The target is a PilZ domain-containing protein from Acidobacteriota.

Target sequence, possibly a single domain: MTMQSPANTRRWPRYPVNLPVSILLCDGPKEKHVSGLGIEISEGGMSLYAGIPLQPGDLTEIEFSQPHHARITAVVRNRTGYWFGLEFISRLLS

Starting antibody Fv, numbered sequentially along each chain: VH: QVQLVQSGAEVKKPGASVKVSCKASGYNFDDDLISWVRQAPGQGIEWMGWIFPDEGDTNYAQKVQGRVTMTTDRSTSTAYMDLRSLRSDDTAVYYCARLGFDDDDSSYGNLGVFVWGQGTTVTVSS VL: DVVMTQSPLSLPVTLGQPASISCRSSQSLLDGDAGDGLNWFQQRPGQSPRRLIYKGSKRASGVPDRFSGSGSGTDFTLKISRVEAEDVGFYYCMQSLQFPLTFGGGTKVEIK

Predicted starting complex, target first:
Amino acid sequence: MTMQSPANTRRWPRYPVNLPVSILLCDGPKEKHVSGLGIEISEGGMSLYAGIPLQPGDLTEIEFSQPHHARITAVVRNRTGYWFGLEFISRLLS
Amino acid sequence: QVQLVQSGAEVKKPGASVKVSCKASGYNFDDDLISWVRQAPGQGIEWMGWIFPDEGDTNYAQKVQGRVTMTTDRSTSTAYMDLRSLRSDDTAVYYCARLGFDDDDSSYGNLGVFVWGQGTTVTVSS
Amino acid sequence: DVVMTQSPLSLPVTLGQPASISCRSSQSLLDGDAGDGLNWFQQRPGQSPRRLIYKGSKRASGVPDRFSGSGSGTDFTLKISRVEAEDVGFYYCMQSLQFPLTFGGGTKVEIK
Repeated sequence: MTMQSPANTRRWPRYPVNLPVSILLCDGPKEKHVSGLGIEISEGGMSLYAGIPLQPGDLTEIEFSQPHHARITAVVRNRTGYWFGLEFISRLLS
Repeated sequence: QVQLVQSGAEVKKPGASVKVSCKASGYNFDDDLISWVRQAPGQGIEWMGWIFPDEGDTNYAQKVQGRVTMTTDRSTSTAYMDLRSLRSDDTAVYYCARLGFDDDDSSYGNLGVFVWGQGTTVTVSS
Repeated sequence: DVVMTQSPLSLPVTLGQPASISCRSSQSLLDGDAGDGLNWFQQRPGQSPRRLIYKGSKRASGVPDRFSGSGSGTDFTLKISRVEAEDVGFYYCMQSLQFPLTFGGGTKVEIK
């Protein structure tokens, strides 16, 4: 689990998912897209499995269409291999 | 050298359970998924599911959902696949495999299957 | 699920001659800037599968130069430039774009 509040108390319930996502990487002037898999989601974050070079502290944008289309900016909070804990820092319901 | 060494062959009766082990070495066990697949005699390869050793998260193929449990023991770098309520059509060679991402182009990787275990034959005969 | 279709199912070959195996997917395997999620495996008689090709065309470590992969999107080809006796066995393509991982039905390569 990659989304925990201080003192190990969760702020939001977490839901297991099998959610295809598109990850937007801004590498210079070009926007790049890579697929990933959302494993667990909450109001405040997501566990993500993806072949991307992000490190804790990096920002990324995640796009998915289920249950509704969303495009969300997140910060990487932790990483083990290619398993990422993301915290959402914006919420767009479209 | 990355290795996955599996437990030995099993002969079971319908209705029994089997638990296959897969001991990993040569890489950080916590970093990559362990997947299980099977290959029935004279048939193709069927994916059964994966487990993420660090968090214990799992994902099971629908065909085996409800009958399979995948676990790990991180202290021994060993993955386990427990298949219950065995039927004759569960007769197969079962493989564990290390999944990960190919990162040889640095920025972006595809999911890959890097190493397979040697296989464990499970025979279910009535 | 992504359906993977391999052809031929059986491929008798003459030693020293080229061989070619086709794999087609029901949807594009090109994953944006990550390339194609297409893999080729060799399974020699009585052995576990071994990876030959990843990203459609990249040779895995320790795989001889006579193996090459080509194609992109939905159509992929594995070629053996000069078949050797040790190349006998089954060959499978597999898509790794999404779960469930799905495999082609296999191609049996045998010496005629």

The structures and the effect of every sequence change are computed predictions, not measurements.

The first candidate combines heavy D31L, D57H, D103A and Y108I, and is predicted to boost binding. Heavy D57 sits close to the like charge of target E40, whereas H57 packs against that glutamate, plausibly relieving repulsion. Heavy L31 rests on target T80 instead of G81, and heavy I108 keeps target L25 and V34 but lets go of K32. The backbones of heavy A103 and D104 hydrogen-bond to target Y82, heavy D105 forms a salt bridge with target R79, and heavy N59 bonds to target N18, while heavy F52 and D54 leave target T80. No single substitution can take the credit, and all four enter the working design.

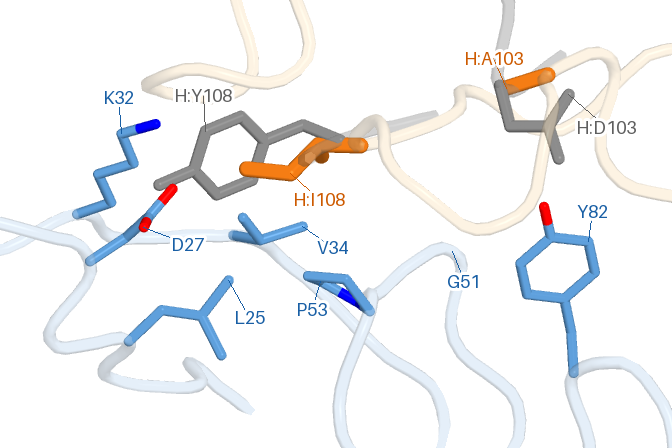
Heavy Y108I and D103A, with old side chains in gray and new ones in orange, near target L25, V34 and Y82 in blue. These views use one predicted model apiece and draw its polar contacts as dashes; a bond that most other predictions lack is treated as absent in the text.

Heavy F101S with light F99I is predicted to diminish binding sharply. In the working design, heavy F101 in CDR-H3 lies against target Y49, A50, G51 and Y82, and light F99 covers target L37. The candidate cannot be placed reliably on the target. Lost aromatic packing is a likely cause, though the two substitutions cannot be separated.

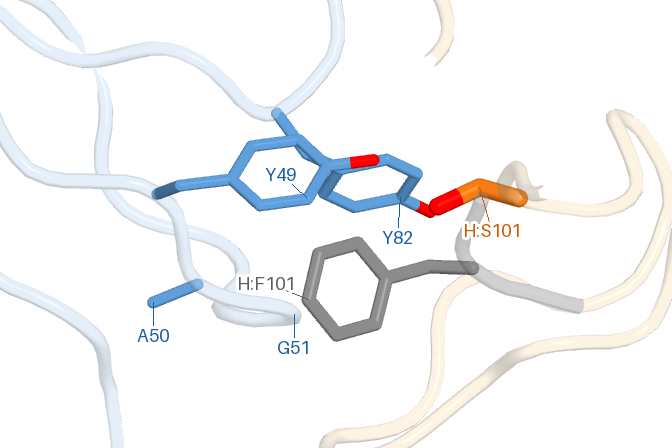
Heavy F101S, overlaid on the working design's pose, with target Y49, A50, G51 and Y82.

For heavy F52P, the prediction is greatly diminished binding. The CDR-H2 phenylalanine packs against target W83, while proline finds no lasting partner. The binder shifts, separating heavy H57 from target I39 and breaking the backbone bonds from heavy A103 and D104 to target Y82. Besides removing the aromatic ring, proline may distort the loop.

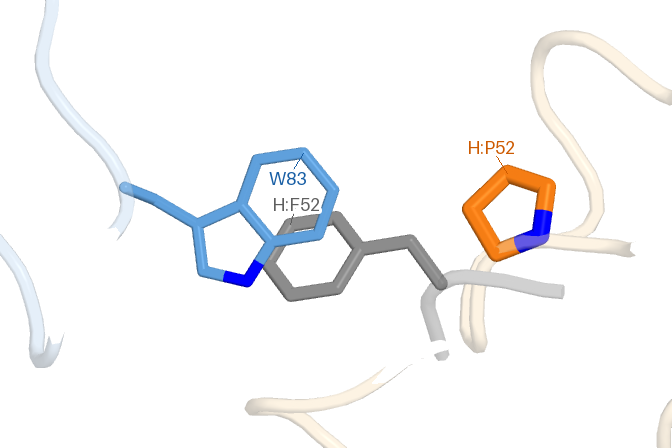
Heavy F52P beside target W83.

Heavy W50N leaves predicted binding essentially unchanged. Asparagine gives up the tryptophan's contact with target I39, and heavy N59 loses its bond to target N18. In exchange, heavy F52 reaches target Y49, and heavy H57 meets target P16 and the backbone of V17. These gains may offset the losses. The working design keeps heavy W50.

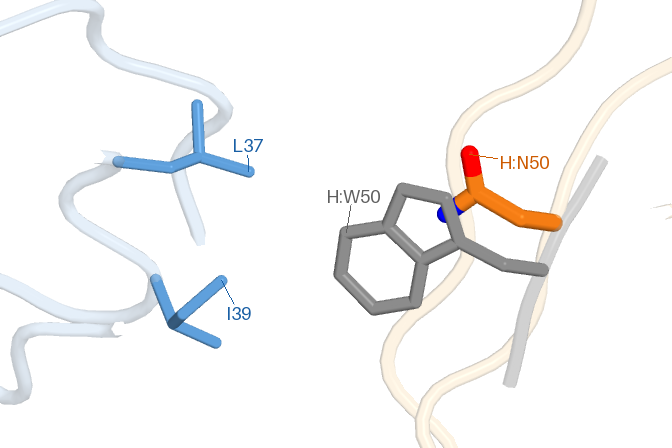
Heavy W50N near target L37 and I39.

Together, heavy E55D, F101Y and S107R and light D31I are predicted to diminish binding severely. Heavy E55 and S107 only graze target W83 and G51, respectively, but heavy F101 is well packed, and light D31 hydrogen-bonds to both the side chain and backbone of target S35. An isoleucine side chain cannot make such bonds. With no dependable pose for this candidate, however, the damage cannot be traced to one position.

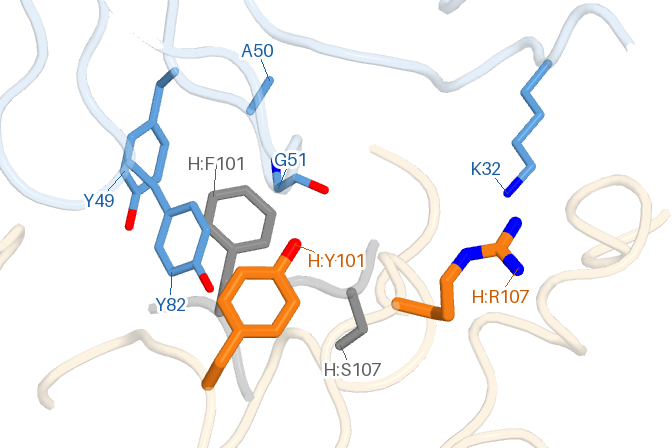
Heavy F101Y and S107R, overlaid on the working design's pose, with target K32, Y49, G51 and Y82.

Pairing the reversion heavy I108Y with light A60D makes no appreciable difference to predicted binding. Tyrosine keeps the isoleucine's contacts with target L25 and V34 and extends to I52 and P53, while light position 60 has no stable contact in either form. This hydrophobic patch appears to accept either side chain at heavy 108, and neither substitution is kept.

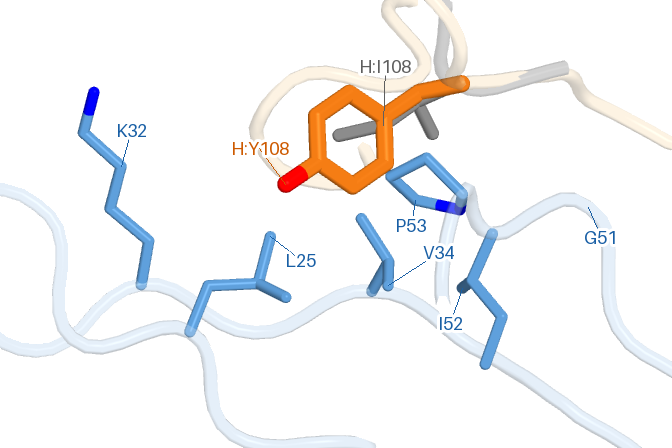
Heavy I108Y among target L25, V34, I52 and P53.

A candidate carrying heavy N59V and F101Y is predicted to diminish binding greatly. Valine cannot replace the asparagine's hydrogen bond to target N18, and tyrosine adds a hydroxyl to the ring that lies against target Y49 and Y82. No trustworthy pose emerges. Both candidates with heavy F101Y fare badly, which hints that the hydroxyl is unwelcome, but neither tests it alone.

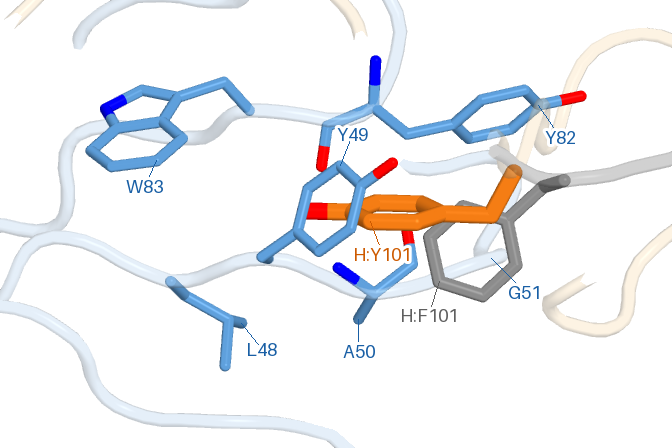
Heavy F101Y, overlaid on the working design's pose, with target Y49, A50, G51, Y82 and W83.

On its own, heavy G100F is predicted to diminish binding steeply. The glycine just brushes target Y49, and with phenylalanine there the complex has no reliable arrangement. There may be no room for a ring, or CDR-H3 may need glycine's backbone freedom to position neighboring heavy F101.

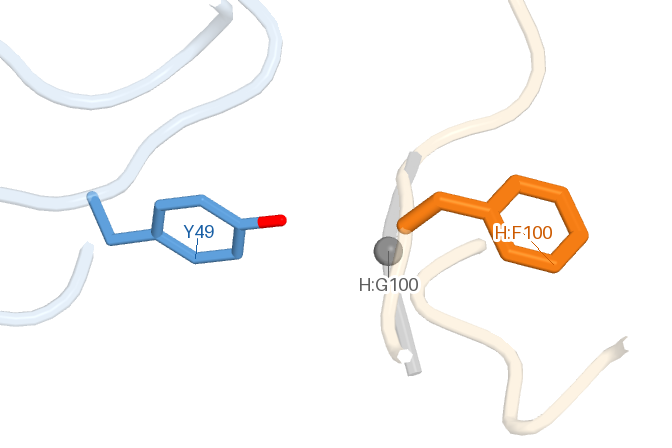
Heavy G100F beside target Y49.

Heavy F101L is predicted to diminish binding. Leucine still touches target Y49, A50, G51 and Y82, but the contacts around it change. Heavy A103 and D104 lose their backbone bonds to target Y82, and heavy D105 its salt bridge to target R79, while heavy S107 gains target I52 and P53. A branched hydrophobic side chain can occupy the site, yet the flat ring seems to support the loop better.

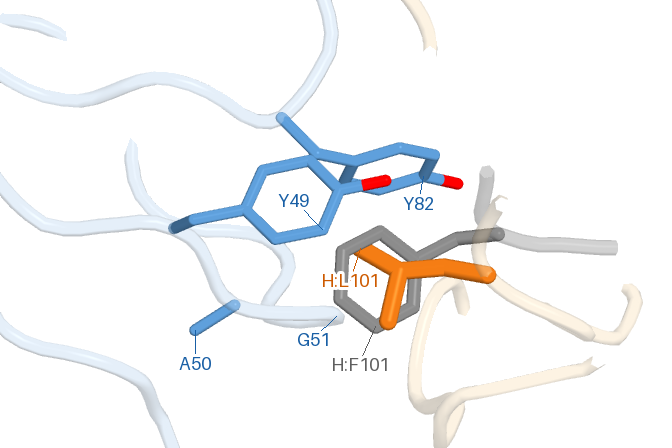
Heavy F101L against target Y49, A50, G51 and Y82.

With heavy E55W and G109Y, predicted binding diminishes. Both add packing: the tryptophan reaches target I39, and the tyrosine lies on target G51 and Y82 while keeping the glycine's backbone bond to G51. However, heavy N59 parts from target N18, and heavy A103 and D104 lose their bonds to target Y82. The added bulk may displace more useful contacts than it supplies.

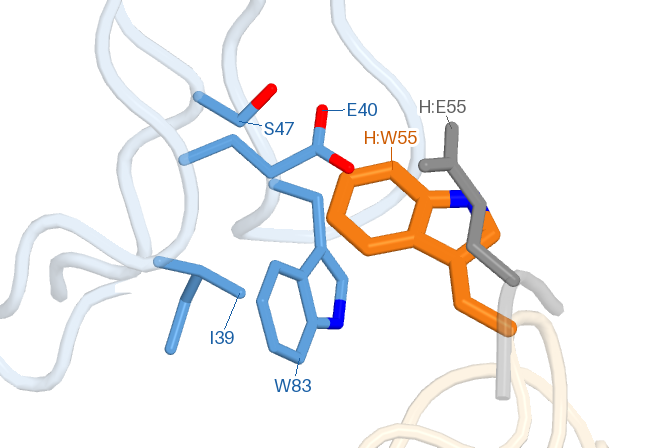
Heavy E55W near target I39, E40, S47 and W83.

The CDR-H1 substitution heavy D32L is predicted to diminish binding. Aspartate has no regular partner on the target, whereas leucine packs against target Y82, and the backbones of heavy L33 and L99 gain bonds to target Y49. Heavy A103 and D104 again lose their hold on target Y82, so the leucine may be competing with CDR-H3 for that tyrosine.

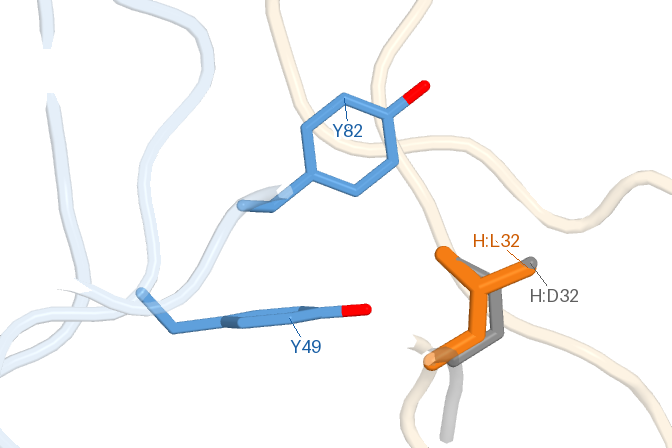
Heavy D32L with target Y49 and Y82.

Combining heavy L31V, F52N and F101D with light D33G is predicted to diminish binding drastically. The binder adopts a different pose, with heavy D101 against target G81 and heavy N52 bonded to target Y49, in place of the packing that the two phenylalanines provide. Heavy V31 loses target T80, and light G33 loses target K32 and H33. So much changes at once that no one substitution can be blamed.

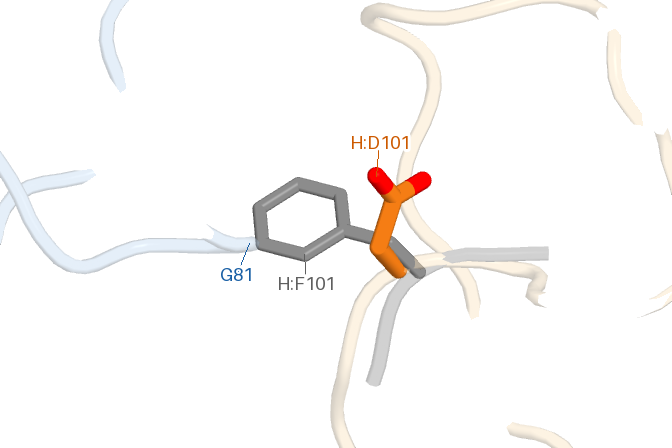
Heavy F101D near target G81, with the earlier binder overlaid on the new pose.

Heavy G100A plus light G32D is predicted to diminish binding. Both positions only skim the target before and after, heavy 100 at target Y49 and light 32 moving from target H33 to K32. The losses fall next door, where light D31 gives up its packing and backbone contact with target S35, and light D33 its backbone bond to target H33. Replacing a glycine may reshape CDR-L1, although the heavy alanine could also contribute.

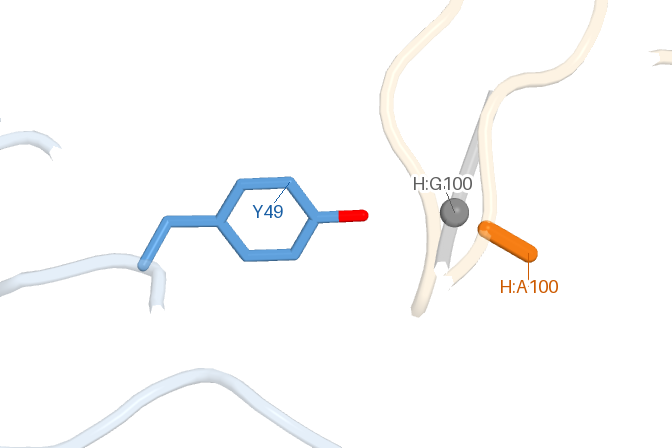
Heavy G100A beside target Y49.

Heavy E55N is predicted to boost binding. Like the glutamate, asparagine only grazes target W83, but heavy F52 and D54 now return to target T80 and heavy L31 adds target G81. The bonds from heavy N59 to target N18 and heavy D104 to target Y82 disappear, so neither seems essential. Removing a negative charge near target E40 without adding bulk may let CDR-H2 settle; the earlier aspartate keeps the charge, and tryptophan is much larger. Heavy N55 joins the working design.

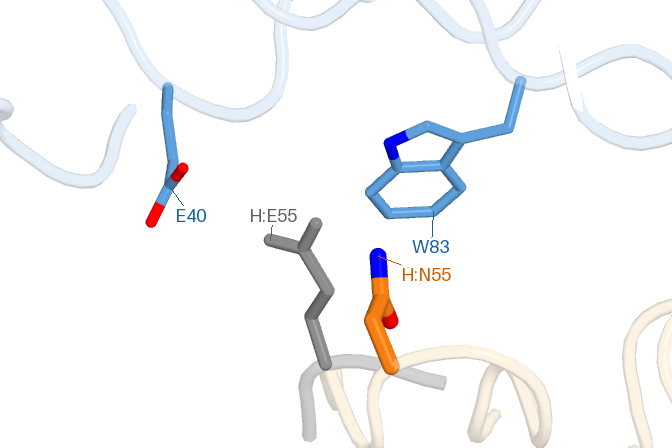
Heavy E55N near target E40 and W83.

Light G37I has no clear effect on predicted binding. Neither glycine nor isoleucine at this CDR-L1 position makes a persistent contact with the target, and the working design stays as it is.

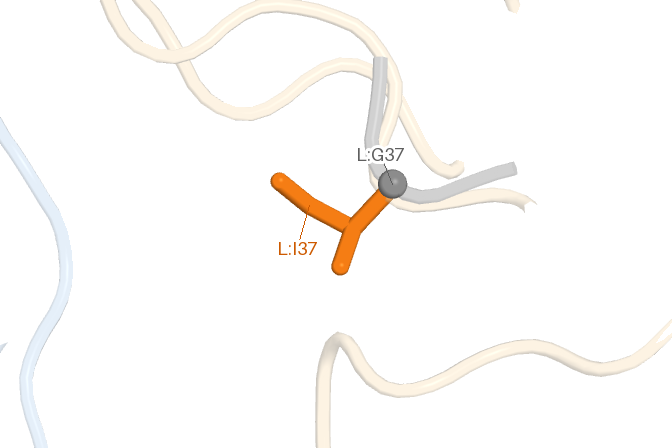
Light G37I, with no target residue close enough to show.

Heavy G112T together with light G37I is predicted to boost binding. Neither position engages the target before or after, but light A34 now packs against target V34. Since light G37I is neutral alone, the threonine appears to matter, either by itself or in partnership with the isoleucine. Direct contacts do not explain the gain, which may come from how the loops are supported. Both substitutions are carried into the working design.

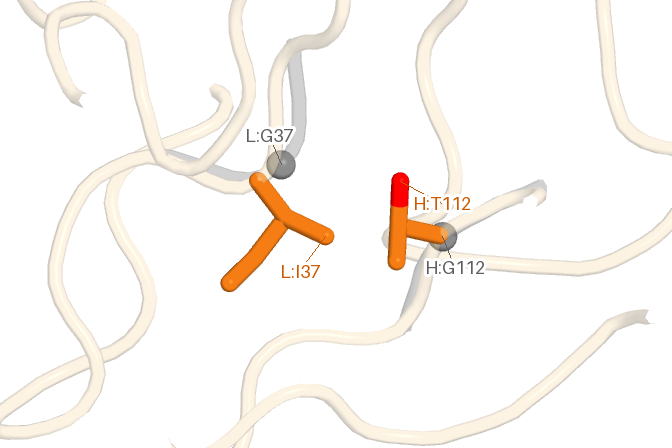
Heavy G112T and light G37I, with no target residue close enough to show.

Taken alone, heavy F101D is predicted to diminish binding sharply. A small, charged side chain replaces the ring that lies against target Y49, A50, G51 and Y82, and no convincing pose remains. Aspartate probably both forfeits that packing and resists burial, consistent with the milder penalty for hydrophobic leucine.

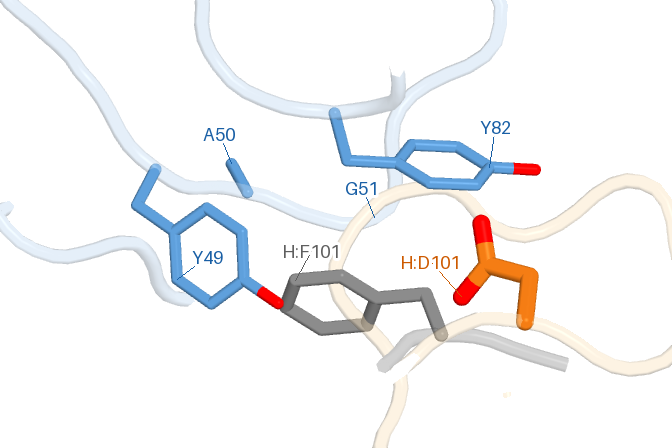
Heavy F101D, overlaid on the working design's pose, with target Y49, A50, G51 and Y82.

The best design overall carries heavy D31L, E55N, D57H, D103A, Y108I and G112T with light G37I. It is predicted to bind far better than the starting antibody, and its interface is modelled with confidence.

Final sequence: VH: QVQLVQSGAEVKKPGASVKVSCKASGYNFDLDLISWVRQAPGQGIEWMGWIFPDNGHTNYAQKVQGRVTMTTDRSTSTAYMDLRSLRSDDTAVYYCARLGFDADDSSIGNLTVFVWGQGTTVTVSS VL: DVVMTQSPLSLPVTLGQPASISCRSSQSLLDGDAGDILNWFQQRPGQSPRRLIYKGSKRASGVPDRFSGSGSGTDFTLKISRVEAEDVGFYYCMQSLQFPLTFGGGTKVEIK

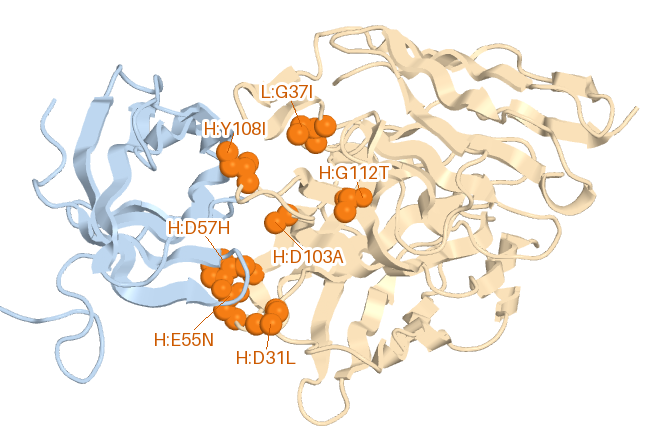
The whole final complex, with the target in pale blue, the binder in pale orange and side chains that differ from the start as orange spheres.

Against this target, the predictions favor phenylalanine at heavy 101, lying on target Y49, A50, G51 and Y82, and at heavy 52, lying on target T80 and W83. Hydrophobic contacts surround them: heavy L33 and L111 on target Y49, isoleucine or tyrosine at heavy 108 on target L25 and V34, and light F99 on target L37. Heavy W50 appears replaceable. Hydrogen bonds run from light D31 and D33 to target S35 and H33, and from the backbone of heavy G109 to target G51. Near target E40, the favored residues are non-acidic and moderate in size, as with heavy N55 and H57. Away from direct contact, heavy T112 paired with light I37 is also favored.

The predictions argue against replacing either key phenylalanine, enlarging heavy G100, putting leucine at heavy 32 beside target Y82, or disturbing the CDR-L1 hydrogen bonds. Extra hydrophobic contact is not enough in itself, and tends to be disfavored when it unsettles the way CDR-H3 meets the target.